The starting design is a 69-residue minibinder against the plasmid maintenance system killer protein from Oscillatoriales. All structures and effects of mutations described here are computed rather than measured.

Target sequence: MALIDNQGIIRQAARNLPDSLRFRFLEALAELETPECFAKKQFPKTNLRRVKGLSPAIYTANIDHRGSWQIHLQYHEGNLFLKRLIIGSQTGEKPESIDLISNLNEF

Starting design: SEDEIEKMLEALEKKRDEYEEALKKLEEAEEETEEGEEEAELIKQMLQSIEDREEILDDFMAEMRRRSQ

Predicted starting complex, target first:
């Protein structure tokens, strides 16, 4: 399984993330490339979750502790694709609620 | 810290070497297939992702060194 960015999400993060979150973003990507996290279904930094009710399946990974900044991912043919950077607020307020479930069975 | 950044750069270098070797094997195959071409393009995207991440780390390292001067 590889982590792939074919939509410029990493460059978008470099431009748009607060300086305090740039390193956390890279830590999130590193966790998403860690096979043991997928084997154990444990994601202590990103809290990887599936968005309920979407087809194709979309997953969200937290960048910051509160989940105000997130990465949306699509799993396709054994690989994770970075799909969208979710922009948080400077006050740390969580973005609009999305129903999330813990179903990570595709991995 | 600078140590954490260096560890990330080392991990990215290891991944780059792995992907470059895989790409080389695909390009050395005598028979070109649609599946092989799709896999090669995917690997090139993985390599581009590594390069983008390295750029962020290099910028962060340079910024940390400036602040400690």
């Amino acid at each position: 399984m590889a982590l792939i960015d074919n939509q410029g999400i990493i460059r978008q993060a470099a431009r748009n993330l607060p300086d305090s979150l740039r390193f956390r973003f890279l830590e999130a990507l590193a966790e998403l490339e860690t096979p043991e996290c997928f084997a154990k279904k444990q994601f202590p930094k990103t809290n990887l979750r599936r968005v309920k009710g979407l087809s194709p399946a979309i997953y969200t990974a937290n960048i910051d502790h509160r989940g105000s900044w997130q990465i949306h991912l699509q799993y396709h043919e054994g690989n994770l694709f970075l799909k969208r950077l979710i922009i948080g607020s400077q006050t740390g307020e969580k973005p609009e609620s999305i129903d999330l479930i813990s179903n990570l069975n595709e991995f | 810290s600078e140590d954490e950044i260096e560890k990330m750069l080392e991990a990215l270098e290891k991944k780059r070497d792995e992907y470059e070797e895989a790409l080389k094997k695909l390009e050395e195959a005598e028979e070109e297939t649609e599946e092989g071409e799709e896999e090669a393009e995917l690997i090139k995207q993985m390599l581009q992702s590594i390069e983008d991440r390295e750029e962020i780390l290099d910028d962060f390292m340079a910024e940390m060194r400036r602040r400690s001067q």

The binder lays two helices against the target. From its first helix, E4, I5 and M8 gather around target F23, while K15 touches target E33. From its second, I56, L57 and F60 cover a hydrophobic patch formed by target A14, F23 and L26. Binder D52 and E55 form salt bridges with target R11, and binder R53 forms one with target E33. Further along, binder L42, Q45 and M46 rest against the region around target I4.

## Candidate 1

The mutations are M to E at position 8 and E to I at position 63. The predicted interaction suffers greatly, and no reliable pose emerges. Binder M8 had packed against target F23, L26 and E27, so glutamate plausibly puts a charge on a hydrophobic surface and beside another acid. Binder E63 had no stable contact, making position 8 the likelier cause.

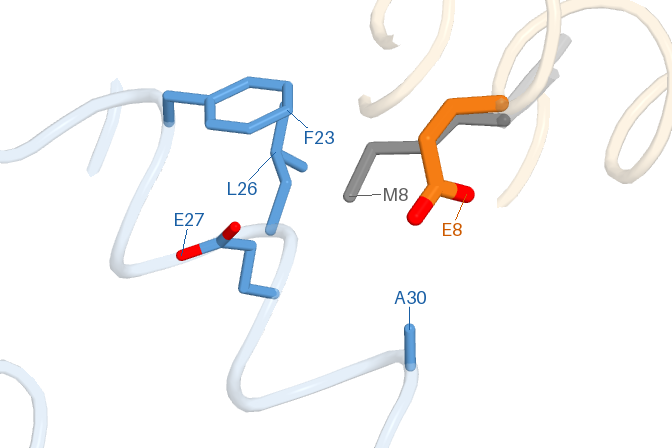
M to E at position 8 near target F23, L26 and E27, with the old side chain gray, the new one orange and target residues blue. Only one of the repeated predictions is pictured each time, with dashes for its possible hydrogen bonds; the text follows the consensus of the predictions, so the two can differ.

## Candidate 2

With R to Q at position 53 and I to M at position 56, binding is predicted to be looser than in the working design. Binder Q53 still lies against target I10, L26 and L29, but a hydrogen bond replaces the salt bridge to target E33. Binder M56 keeps target A14 and L26 and adds R22 and F25. Losing the charge at 53 may outweigh this extra packing, even though binder K15 now pairs with target E33.

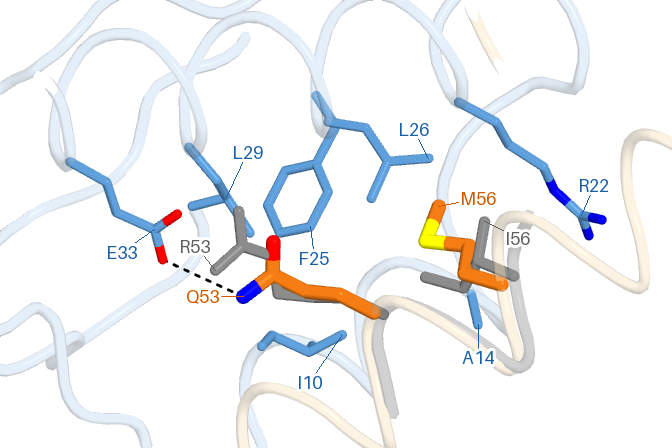
R to Q at position 53 and I to M at position 56, with target I10, R22, F25, L26 and E33.

## Candidate 3

On changing L to E at position 42 and F to R at position 60, predicted binding drops sharply. Binder E42 loses the leucine's packing against target I4 and F81. Binder R60 still touches target F23, but brings a charge where two aromatic rings had met. The pose shifts, and either mutation could be responsible.

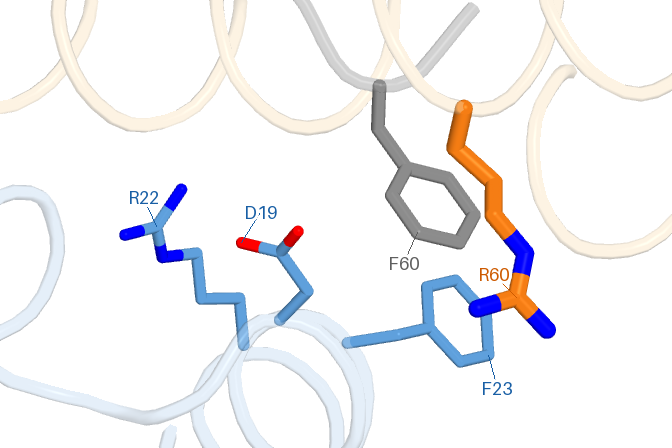
F to R at position 60, with target D19, R22 and F23.

## Candidate 4

The variant with E to L at position 4 and I to N at position 56 is predicted to perform far worse than the working design. Binder L4 packs against target F23 and E27 without the former charge repulsion. Binder N56 hydrogen-bonds to target R22 and keeps L26, but loses A14. A polar amide probably fills this hydrophobic site poorly.

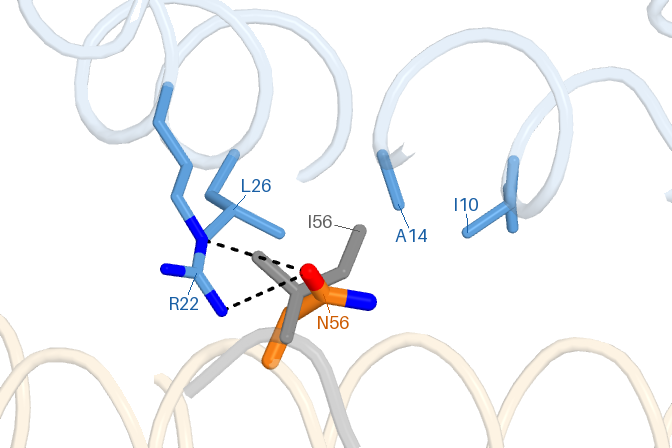
I to N at position 56, with target A14, R22 and L26.

## Candidate 5

I to V at position 5 with L to I at position 57 gives predicted binding equivalent to the working design's. Binder V5 still reaches target F23, while binder I57 keeps target L26 but loses F23. Modest changes in hydrophobic shape appear to be tolerated here.

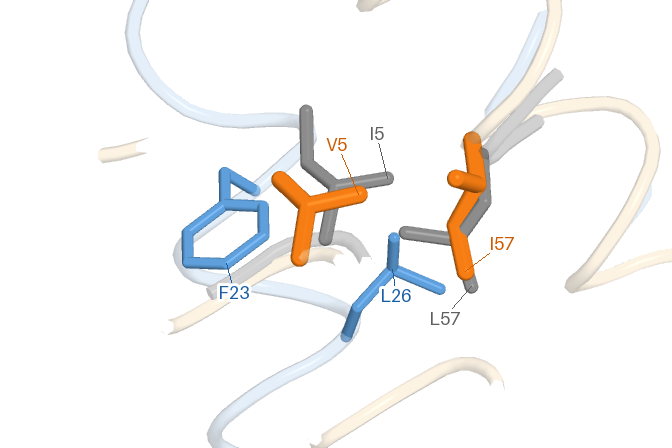
I to V at position 5 and L to I at position 57, with target F23 and L26.

## Candidate 6

With M to W at position 8 and D to L at position 52, the modelled interaction suffers heavily. Binder W8 keeps the methionine's contacts and adds target A30. Binder L52 stays against target I10 and R11 and avoids the repulsion from target D5, but gives up the R11 salt bridge. Binder E4 and L42 also lose target F23 and F81, respectively. The missing salt bridge, the bulk of tryptophan or both may be to blame.

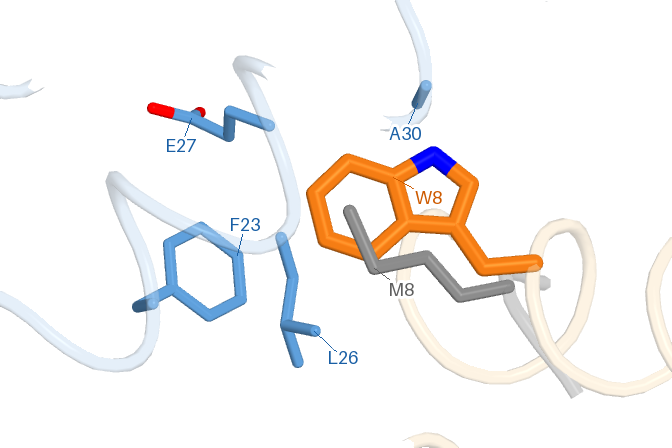
M to W at position 8, with target F23, L26, E27 and A30.

## Candidate 7

The mutations S to Y at position 49 and E to D at position 55 make predicted binding much looser, with no dependable pose. Binder S49 had only grazed target L3, D5 and I10, and there may be no room for a ring. Aspartate at 55 may also be too short to keep the salt bridge with target R11.

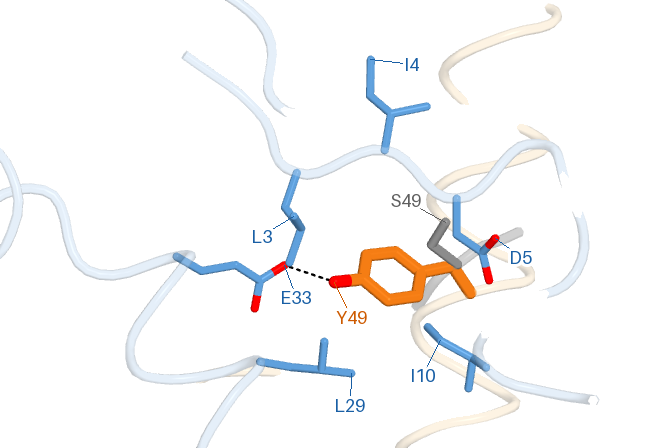
S to Y at position 49, with target L3, D5 and I10.

## Candidate 8

With M to L at position 8 and F to M at position 60, predicted binding goes up. Binder L8 keeps target F23 and L26 but no longer touches E27. Binder M60 retains target F23 and adds R22, perhaps because its flexible chain can settle along the arginine's nonpolar stem. Neither mutation is tested alone, and both enter the working design.

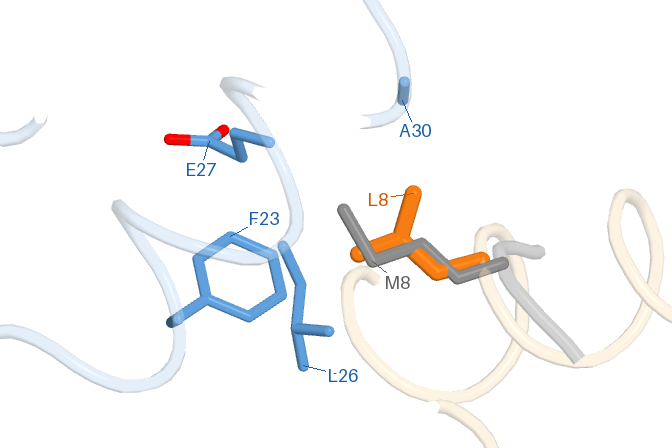
M to L at position 8, with target F23, L26 and E27.

## Candidate 9

The variant with S to G at position 49 and I to M at position 56 is expected to perform better than the working design. Binder G49 only brushes target I10 and may let the helix sit more comfortably. Binder M56 adds target F25 to the A14, R22 and L26 contacts that isoleucine makes in the working design. Both mutations are carried forward. Since candidate 2 also has M56, its decline more likely stems from Q53.

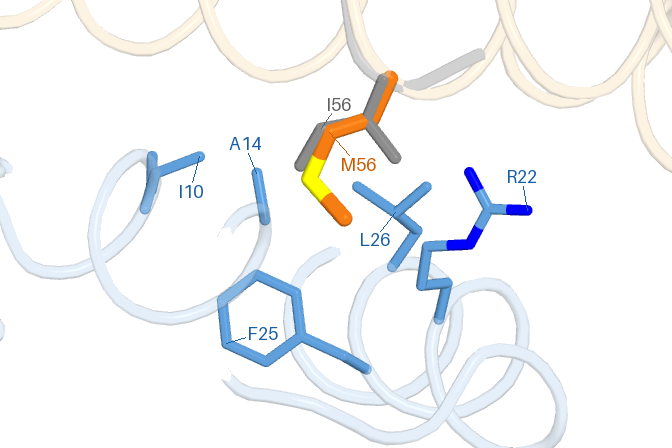
I to M at position 56, with target A14, R22, F25 and L26.

## Candidate 10

Y to H at position 19 with E to H at position 41 is predicted to be equivalent to the working design. Either ring at binder position 19 just grazes target A2, and position 41 has no stable contact before or after. Both appear peripheral, and neither mutation is kept.

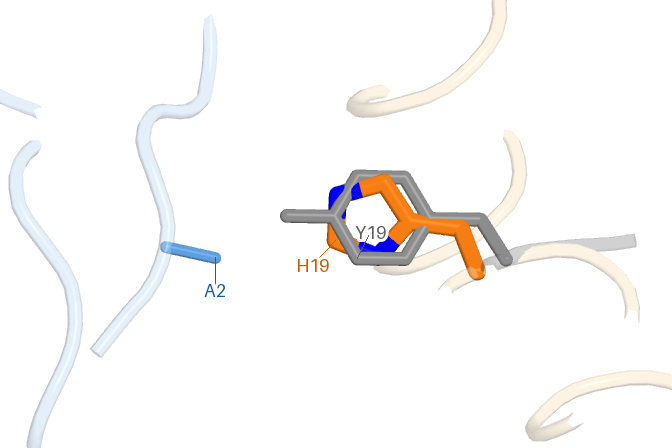
Y to H at position 19, with target A2.

## Candidate 11

With E to L at position 4 and E to M at position 63, the predicted interaction is essentially unaffected. Binder L4 keeps target F23 and removes the repulsion from target E27. In the working design, binder E63 pairs with target R22 but also lies near target D19; M63 loses both the attraction and the repulsion, which may cancel. The tolerance of L4 points to N56 as the liability in candidate 4.

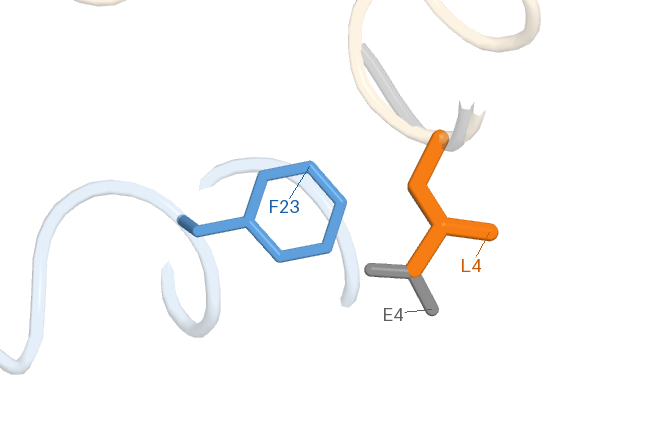
E to L at position 4, with target F23.

## Candidate 12

M to A at position 46 and D to E at position 58 leave predicted binding on par with the working design. Binder A46 gives up most of the packing against target A2 and I4. Binder Y19 may compensate, since it now packs against target A2 and hydrogen-bonds to the backbone of target L3. Binder position 58 makes no lasting contact with either side chain.

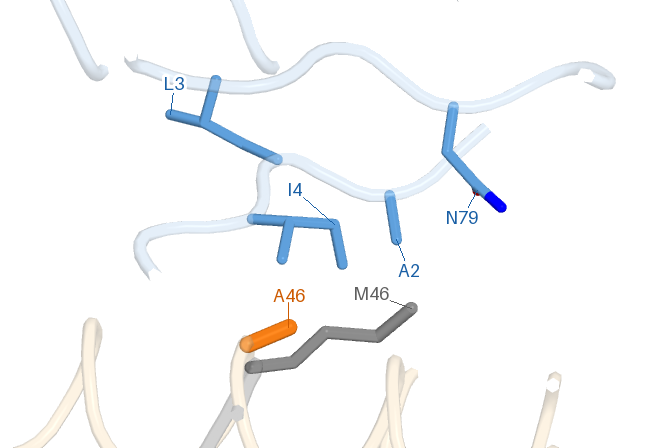
M to A at position 46, with target A2, L3 and I4.

## Candidate 13

After L to M at position 8 and M to L at position 56, predicted binding stays put. Binder M8 regains target E27, while binder L56 loses target F25 but keeps A14, R22 and L26. Unless the effects offset each other, both sites accept either residue, and the F25 contact is dispensable.

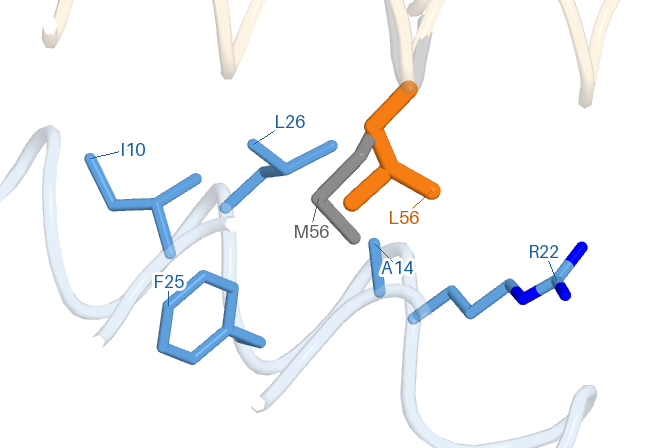
M to L at position 56, with target A14, R22, F25 and L26.

## Candidate 14

The variant with R to N at position 53 and M to R at position 56 is predicted to perform far worse, and no credible pose is found. Asparagine at 53 cannot form the salt bridge to target E33 and offers less surface to target I10, L26 and L29. Arginine at 56 would bring a charge into a hydrophobic site beside target R22. Either could disrupt the interface.

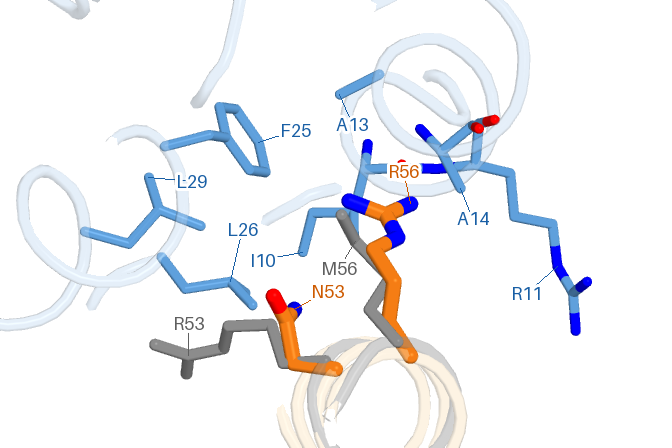
R to N at position 53 and M to R at position 56, laid onto the earlier design's pose, with target I10, A14, F25, L26 and L29.

## Candidate 15

M to R at position 60 with E to R at position 63 gives much weaker predicted binding than the working design. Both arginines form salt bridges with target D19. However, binder R60 loses the packing against target R22, and binder R63 now faces that residue with a like charge. Binder L8, L42 and Q45 also lose contacts. As in candidate 3, arginine seems a poor replacement for a hydrophobic residue at 60.

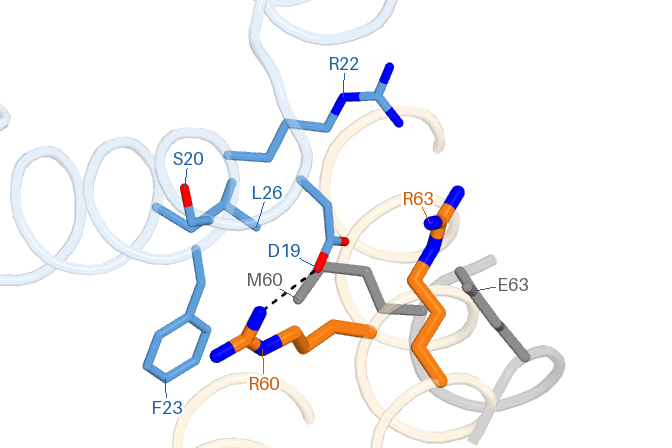
M to R at position 60 and E to R at position 63, with target D19, R22 and F23.

## Candidate 16

With E to D at position 4 and E to A at position 63, the computed interaction is about the same. Binder D4 still touches target F23 but is no longer close to target E27. Binder A63 loses the salt bridge to target R22, which again appears to contribute little overall.

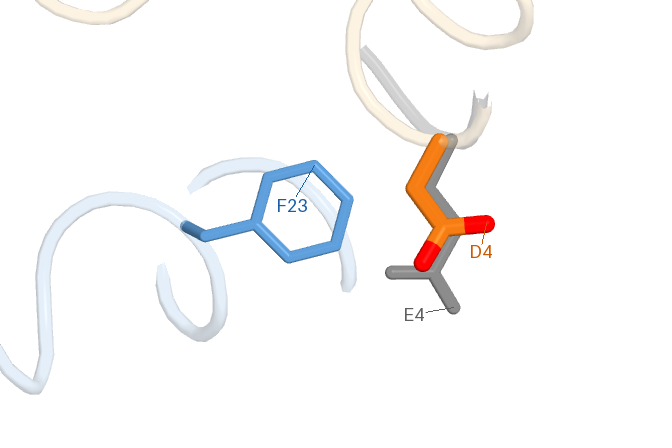
E to D at position 4, with target F23.

## Candidate 17

E to A at position 4 and L to F at position 8 leave expected binding level with the working design. Binder A4 keeps target F23, and binder F8 adds target E27 and A30 to F23 and L26, without evident benefit. An aromatic ring can fit at 8, so the decline in candidate 6 may reflect tryptophan's greater size or the loss of binder D52.

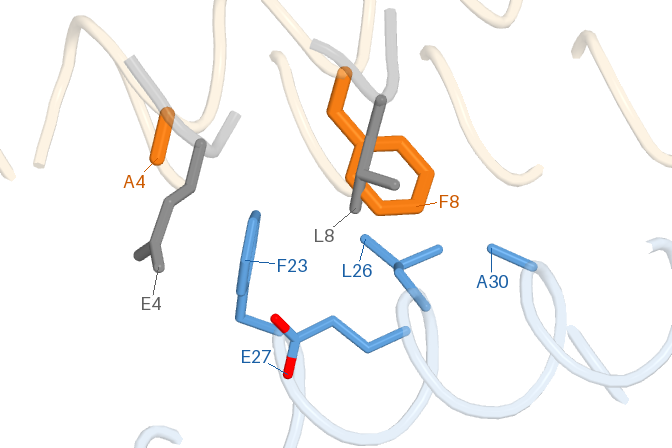
E to A at position 4 and L to F at position 8, with target F23, L26, E27 and A30.

## Final design and target preferences

The best design is candidate 9, which is predicted to bind far better than the start and has a confidently modelled interface. It carries M to L at position 8, S to G at position 49, I to M at position 56 and F to M at position 60.

Final design: SEDEIEKLLEALEKKRDEYEEALKKLEEAEEETEEGEEEAELIKQMLQGIEDREEMLDDMMAEMRRRSQ

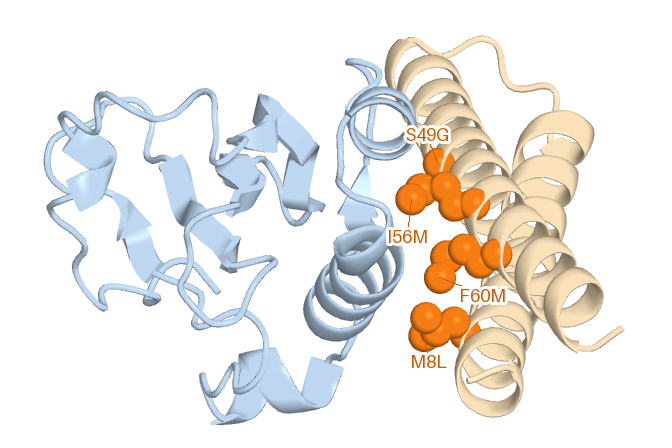
The final complex, with the target pale blue, the binder pale orange and the side chains that differ from the start as orange spheres.

The predictions favor hydrophobic coverage of target F23, L26 and their neighbors: L, M or F at binder position 8, M or L at 56, M at 60, and aliphatic residues at 5 and 57. They also favor keeping binder D52 against target R11, R53 against target E33 and L42 against target I4 and F81, with a very small residue at 49. Binder positions 4, 19, 41, 46, 58 and 63 tolerate at least some substitutions. Because every candidate pairs two mutations, these assignments remain inferences.

The changes to avoid, on these predictions, are charged or polar residues at binder positions 8, 42, 56 and 60, loss of the charge at 52 or 53, and probably bulk at 49. New salt bridges at the rim do not appear to make up for disturbing the hydrophobic center.